The surface covered by this binder was mostly helical, with exposed leucines and aromatic rings set among charged side chains. It belonged to a bacteriocin immunity protein from Lactiplantibacillus, and the binder was an 82-residue miniprotein with four helices. All structures and binding outcomes here were computed rather than measured.

Target sequence: MDEEAEYFFQLIDQAYAENLENQPSGYKKCLLKAATDLCNGKSVIKVATDIYLTCQKDCIVPMGLPPKNRMLHGFIHDKLKSLSQKELRNLNIGHGLIATHFTFGPFL

Starting binder: GPDEGLSPLRREVLSVLENGELDEKDFDYEFDDEGEGSLIAYLIKFGKKNRKNISFYIKNTKWLFEDDEEMYQAFASALLQN

Folding the sequences together gives this model.
């Protein structure tokens, strides 16, 4: 694993060790799968997205999590925000309706 | 790990890798680390497939759009049915 993936794994490890009894049972399994996927070479951004979307599916709000889990989700949010900001800038620069069609396809 | 023994998580990861597979996810990503795919398009695809808590999802995903209200309304409209 590269440096960023190793750091992300350490964040997941610390989060996994906290008391998660008050969370949906699938959340702790999600963290285990995320760590396993990183060890199998899945990218940091894809694994971060997996954790984020699992939380959306189960209505988990990061502010209600223990401290190490909140740190983990801070990292995830930073990664996803950086990617979305780049995408939004690219869509807004000289793009108008055509760029909107590309992003949302059959909805426009 | 750097400690004398494996963390509980690392021990479980090794067990999964040696003894079996995790369940397949319900969806795959359409983008890579370089952002060559579209995160926003993927978020729409996820929302279409996971309808149970769609209002929570739309509300709690707004932060990704920052102050781009036009793009957020397009995202929300794509997920809300008339």

Each variant made substitutions in the reference, the best binder so far, beginning with the starting design.

## Variant 1: Leu17Phe and Leu39Lys

Against the reference, Leu17Phe with Leu39Lys was predicted to make a far poorer binder. Leu17 had rested on target Thr36, and Leu39 on target Leu83 and Ser84. No reliable pose emerged. A charge beside a hydrophobic patch may have hurt, but so may the bulkier ring.

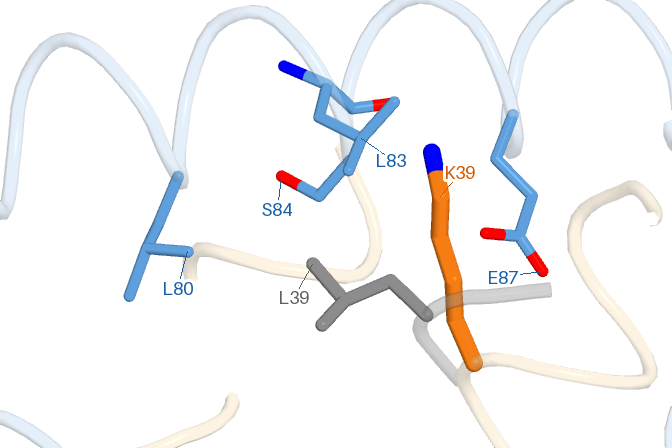
Leu39Lys overlaid on the earlier pose, with the old side chain gray, the new one orange, and target Leu80, Leu83, Ser84 and Glu87 blue. Throughout, dashed lines are the polar contacts of just the one model drawn; the text counts only contacts that most of the models share.

## Variant 2: Phe75Gly

Applied to the reference, Phe75Gly disfavored predicted binding. Phe75, in helix 4, had no lasting target contact, yet the variant could not be placed confidently. Glycine may have weakened the helix or the binder's own core.

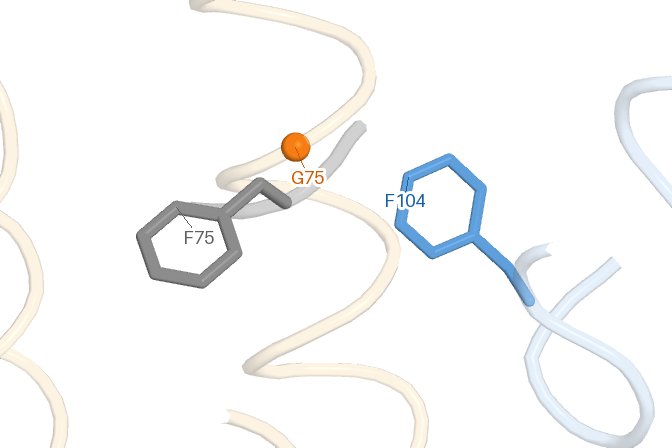
Phe75Gly overlaid on the earlier pose, with target Phe104.

## Variant 3: Phe65Asn

Given Phe65Asn, the binder was expected to bind far worse. Phe65, in helix 3, had only grazed target Leu88, too little to explain why the pose became uncertain. Perhaps the ring supported the binder's fold.

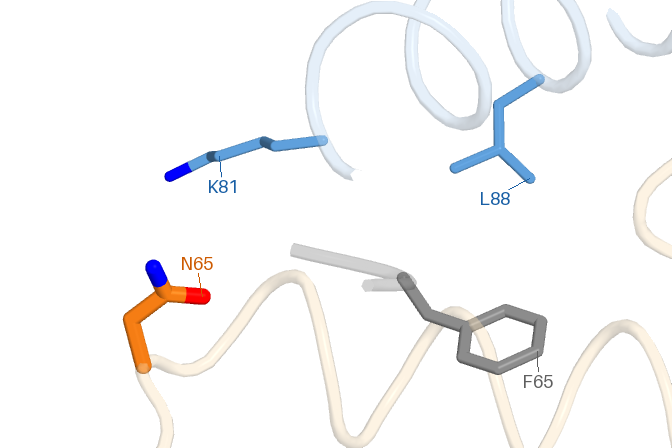
Phe65Asn overlaid on the earlier pose, with target Lys81 and Leu88.

## Variant 4: Ser38Tyr and Trp63Val

With Ser38Tyr and Trp63Val, computed affinity fell below the reference. Loop residue Ser38 had hydrogen-bonded to target Glu87. Trp63, in helix 3, had hydrogen-bonded to target Tyr52 and lain against Tyr52, His77 and Lys81. The variant had no dependable pose, and either substitution could have been responsible.

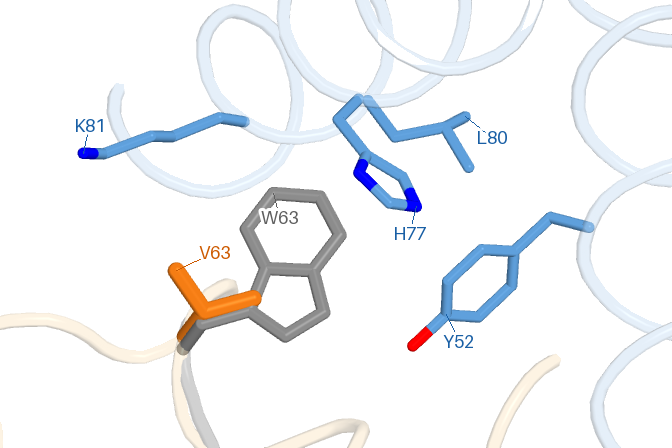
Trp63Val with target Tyr52, His77, Leu80 and Lys81.

## Variant 5: Gly37Glu

Gly37Glu was predicted to make a better binder and was carried forward. The loop glycine had no stable target contact, and the glutamate merely brushed target Glu87, so contacts did not explain the gain. Replacing glycine may have steadied the loop.

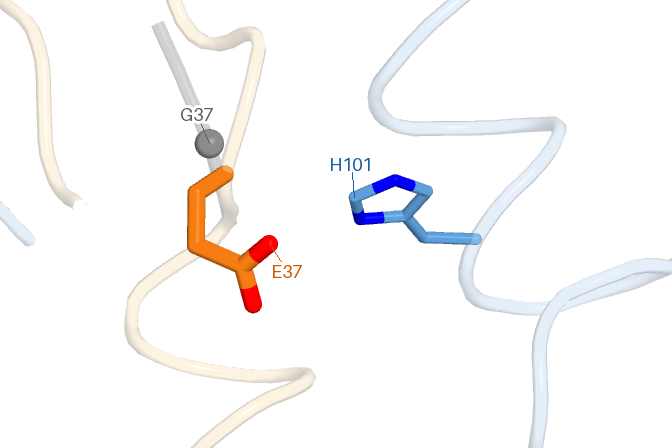
Gly37Glu with target His101.

## Variant 6: Ile44Asp

In the new reference, Ile44Asp strongly disfavored modelled binding. Ile44, in helix 2, had leaned on target Phe107, and aspartate left no trustworthy pose. A carboxylate is costly to strip of water and probably suited this aromatic surface poorly.

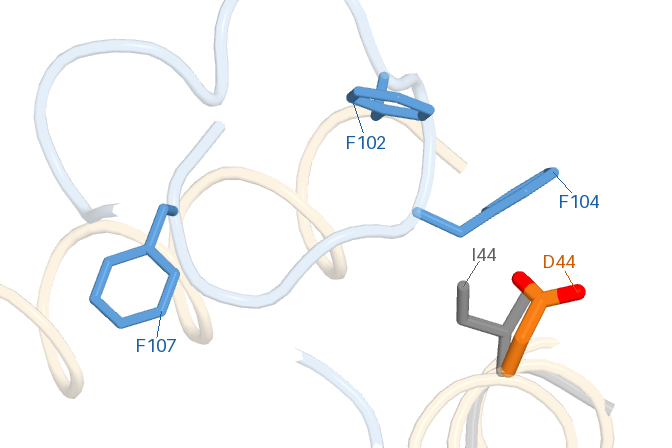
Ile44Asp with target Phe102, Phe104 and Phe107.

## Variant 7: Leu9Asn and Arg10Val

Given Leu9Asn and Arg10Val, the binder was expected to bind much worse. In helix 1, Leu9 had nestled among target Ile12, Asp13, Tyr16, Leu32 and Ala35, while Arg10 had touched target Phe9 and formed a salt bridge with target Glu6. The pose became unreliable, plausibly through either loss.

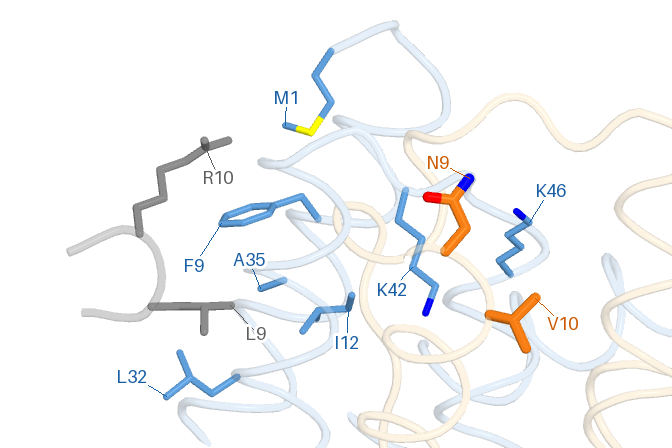
Leu9Asn and Arg10Val overlaid on the earlier pose, with target residues including Phe9, Ile12, Leu32 and Ala35.

## Variant 8: Arg10Asp and Lys48Arg

With Arg10Asp and Lys48Arg, predicted affinity dropped far below the reference. No convincing pose remained. Lys48, in helix 2, had no regular target partner, so suspicion fell on the charge reversal near target Glu6, though it was not tested alone.

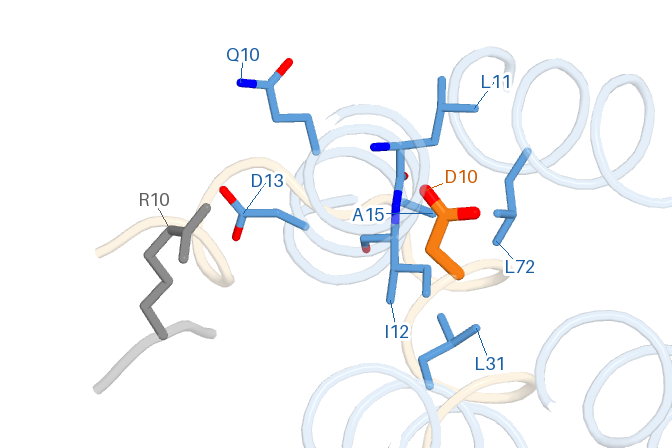
Arg10Asp overlaid on the earlier pose, with target residues including Gln10, Ile12 and Asp13.

## Variant 9: Phe56Tyr and Phe65Tyr

Phe56Tyr with Phe65Tyr was predicted to make a poorer binder. In helix 3, Phe56 had touched target Gln56, Cys59 and Val61, but tyrosine kept only Cys59. Binder position 65 still grazed target Leu88, while binder Asn53 lost its hydrogen bond to the backbone of target Lys57. These losses may explain the decline, but neither substitution was isolated.

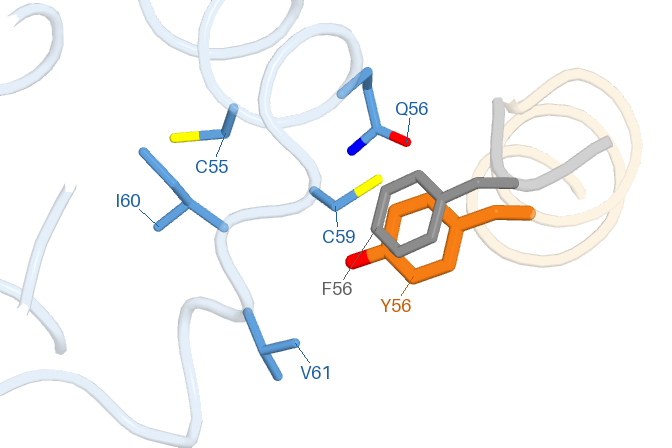
Phe56Tyr with target Cys55, Gln56, Cys59, Ile60 and Val61.

## Variant 10: Glu36Met

Applied to the reference, Glu36Met heavily disfavored computed binding. The loop glutamate had scarcely reached target Leu97, and methionine left the binder's placement uncertain. The contacts offered no explanation.

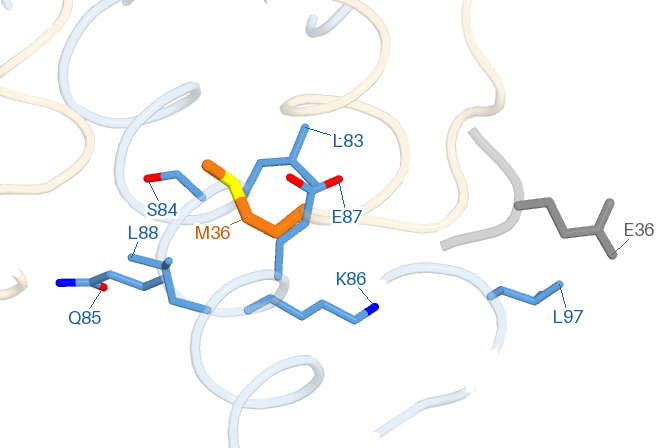
Glu36Met overlaid on the earlier pose, with target residues including Lys86, Glu87 and Leu97.

## Variant 11: Trp63Phe

Given Trp63Phe, the binder was expected to bind better, and this substitution joined Gly37Glu in the reference. Phenylalanine gave up the hydrogen bond to target Tyr52 but still lay against Tyr52, His77 and Lys81.

The pose shifted: binder Ile44 met target Phe104, and binder Leu64 gained contact with target Lys81 and a backbone hydrogen bond to target Gln85, which lost its bond to binder Glu66. The smaller ring may have let its neighbors settle more snugly.

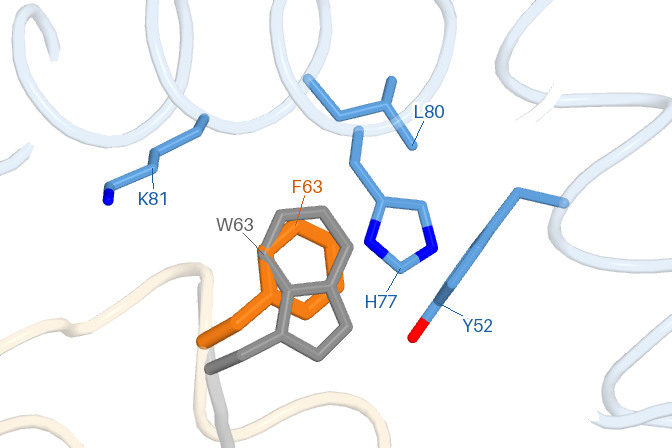
Trp63Phe with target Tyr52, His77, Leu80 and Lys81.

## Variant 12: Asp33Glu

With Asp33Glu, predicted affinity roughly matched the reference, which stayed unchanged. The loop aspartate had skimmed target Lys86, and glutamate held no steady contact. Lengthening this peripheral acid apparently mattered little.

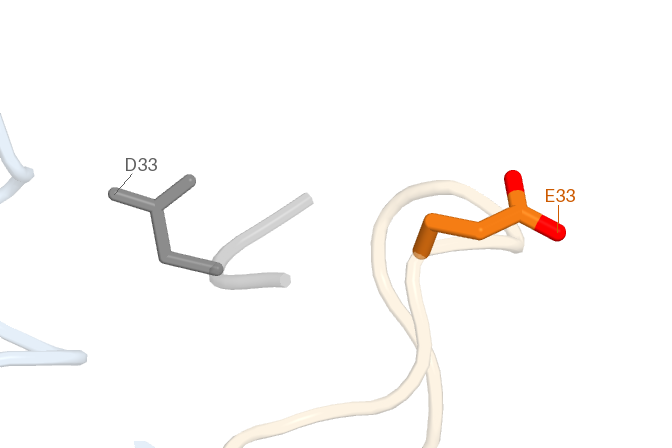
Asp33Glu with the old binder overlaid on the new pose and no target residue near enough to draw.

## Variant 13: Tyr57Met

Tyr57Met was predicted to make a poorer binder. Tyr57, in helix 3, had spanned target Leu53 and Gln56, whereas methionine reached only Leu53. The pose shifted, and despite gains elsewhere, binder Tyr42 and Leu43 lost touch with target Leu53. The flat ring may have organized this cluster better than a flexible chain.

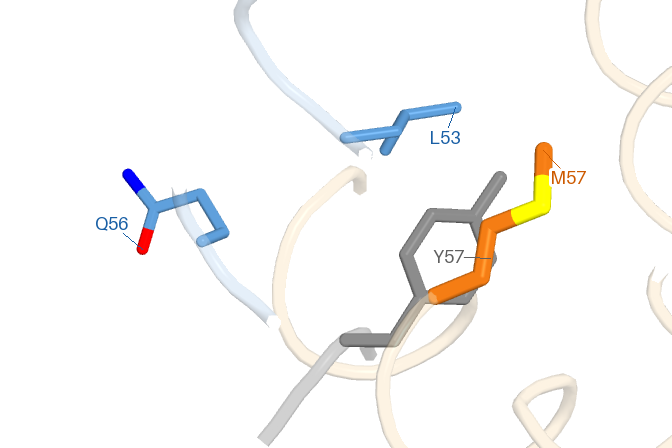
Tyr57Met with target Leu53 and Gln56.

## Variant 14: Asn50His and Thr61Ser

Together, Asn50His and Thr61Ser favored modelled binding, and both entered the reference. Loop position 50 lost a faint contact with target Lys57, while Ser61, in helix 3, preserved the hydrogen bond to target Tyr52.

Binder Phe27, Tyr29 and Ile40 gained contacts with target Lys57, Thr49 and Ser84, respectively, although others disappeared, including binder Ser38's hydrogen bond to target Glu87. This repacking may have helped, but neither substitution could be credited alone.

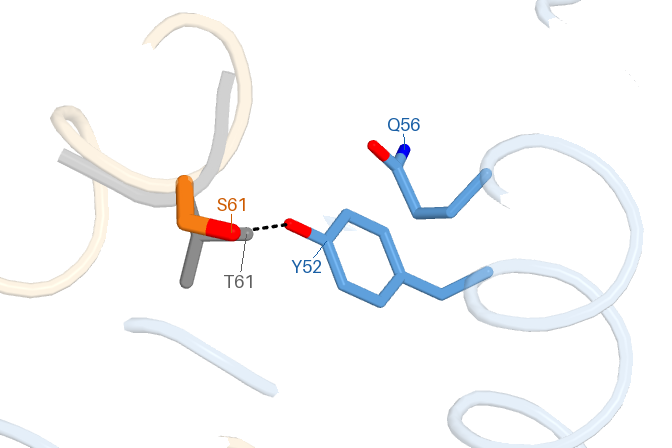
Thr61Ser with target Tyr52 and Gln56.

## Variant 15: Leu9Asn

Given Leu9Asn alone, the binder was expected to bind far worse. No credible pose survived, even with binder Arg10 intact. A polar amide was probably a poor replacement for leucine in the largely hydrophobic patch around target Ile12, Tyr16, Leu32 and Ala35.

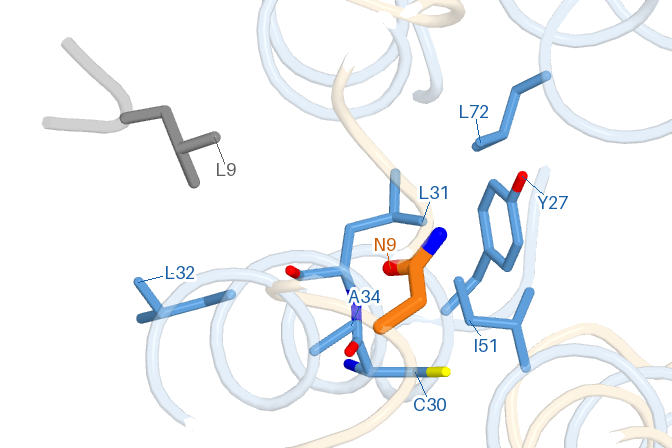
Leu9Asn overlaid on the earlier pose, with target residues including Tyr27, Leu31 and Leu32.

## Variant 16: Gln81Tyr

With Gln81Tyr, computed affinity fell far below the reference. Gln81, in helix 4, had made only glancing contact with target Gly105, and tyrosine left the pose unresolved. So faint a contact did not account for the loss.

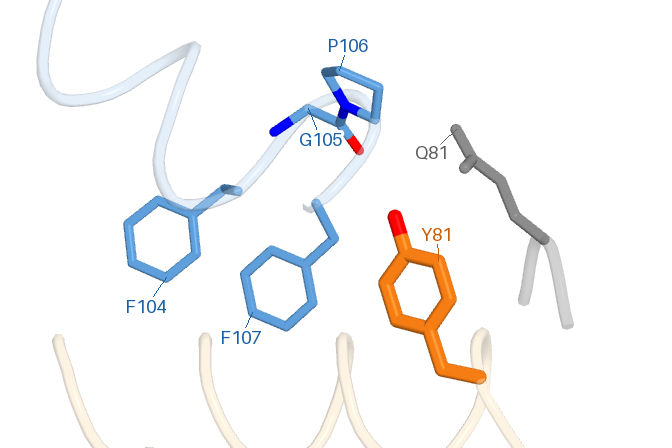
Gln81Tyr overlaid on the earlier pose, with target Phe104, Gly105, Pro106 and Phe107.

## Variant 17: Leu39Trp and Phe56Tyr

Leu39Trp with Phe56Tyr was predicted to make a poorer binder. In helix 2, Trp39 kept leucine's contacts with target Leu80, Leu83 and Glu87, adding Ser84 and a hydrogen bond to Thr49. Binder Tyr56 hydrogen-bonded to the backbone of target Ile60 but again lost target Val61. Packing changed elsewhere too, with binder Phe63 leaving target Leu80. The new hydrogen bonds apparently did not repay the disruption.

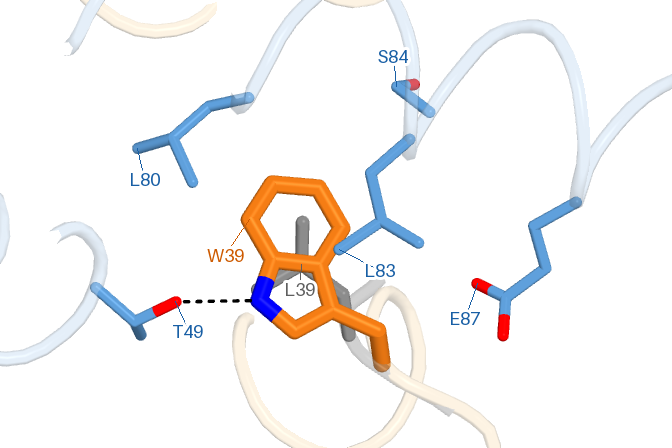
Leu39Trp with target Thr49, Leu80, Leu83, Ser84 and Glu87.

## What this target wanted

The best design was variant 14, carrying Gly37Glu, Asn50His, Thr61Ser and Trp63Phe. It was predicted to bind far better than the start, with a confidently modelled interface.

Final binder: GPDEGLSPLRREVLSVLENGELDEKDFDYEFDDEGEESLIAYLIKFGKKHRKNISFYIKNSKFLFEDDEEMYQAFASALLQN

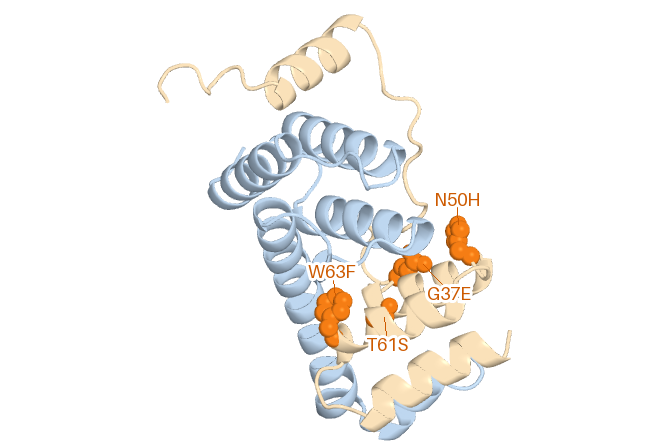
The final complex, with the target pale blue, the binder pale orange and side chains that differ from the start as orange spheres.

The predictions favored hydrophobic anchors across the binder: Leu9 against target Ile12, Tyr16 and Leu32, Ile44 against target Phe104 and Phe107, and Tyr57 beside target Gln56. At binder position 63, phenylalanine suited the site around target Tyr52 better than tryptophan. Paired substitutions also suggested keeping binder Arg10, Leu39 and Phe56, which met target Phe9, Leu83 and Val61, respectively.

Among polar residues, the favored binder had glutamate at loop position 37 and a small hydroxyl-bearing side chain at 61, bonded to target Tyr52. Backbone hydrogen bonds from binder positions 39 and 40 held target Glu87.

The predictions argued against putting polar or charged groups at the hydrophobic anchors, and against trading packing for extra hydrogen bonds. They also advised care with binder Glu36, Phe65, Phe75 and Gln81, where substitutions were costly despite little or no contact with the target.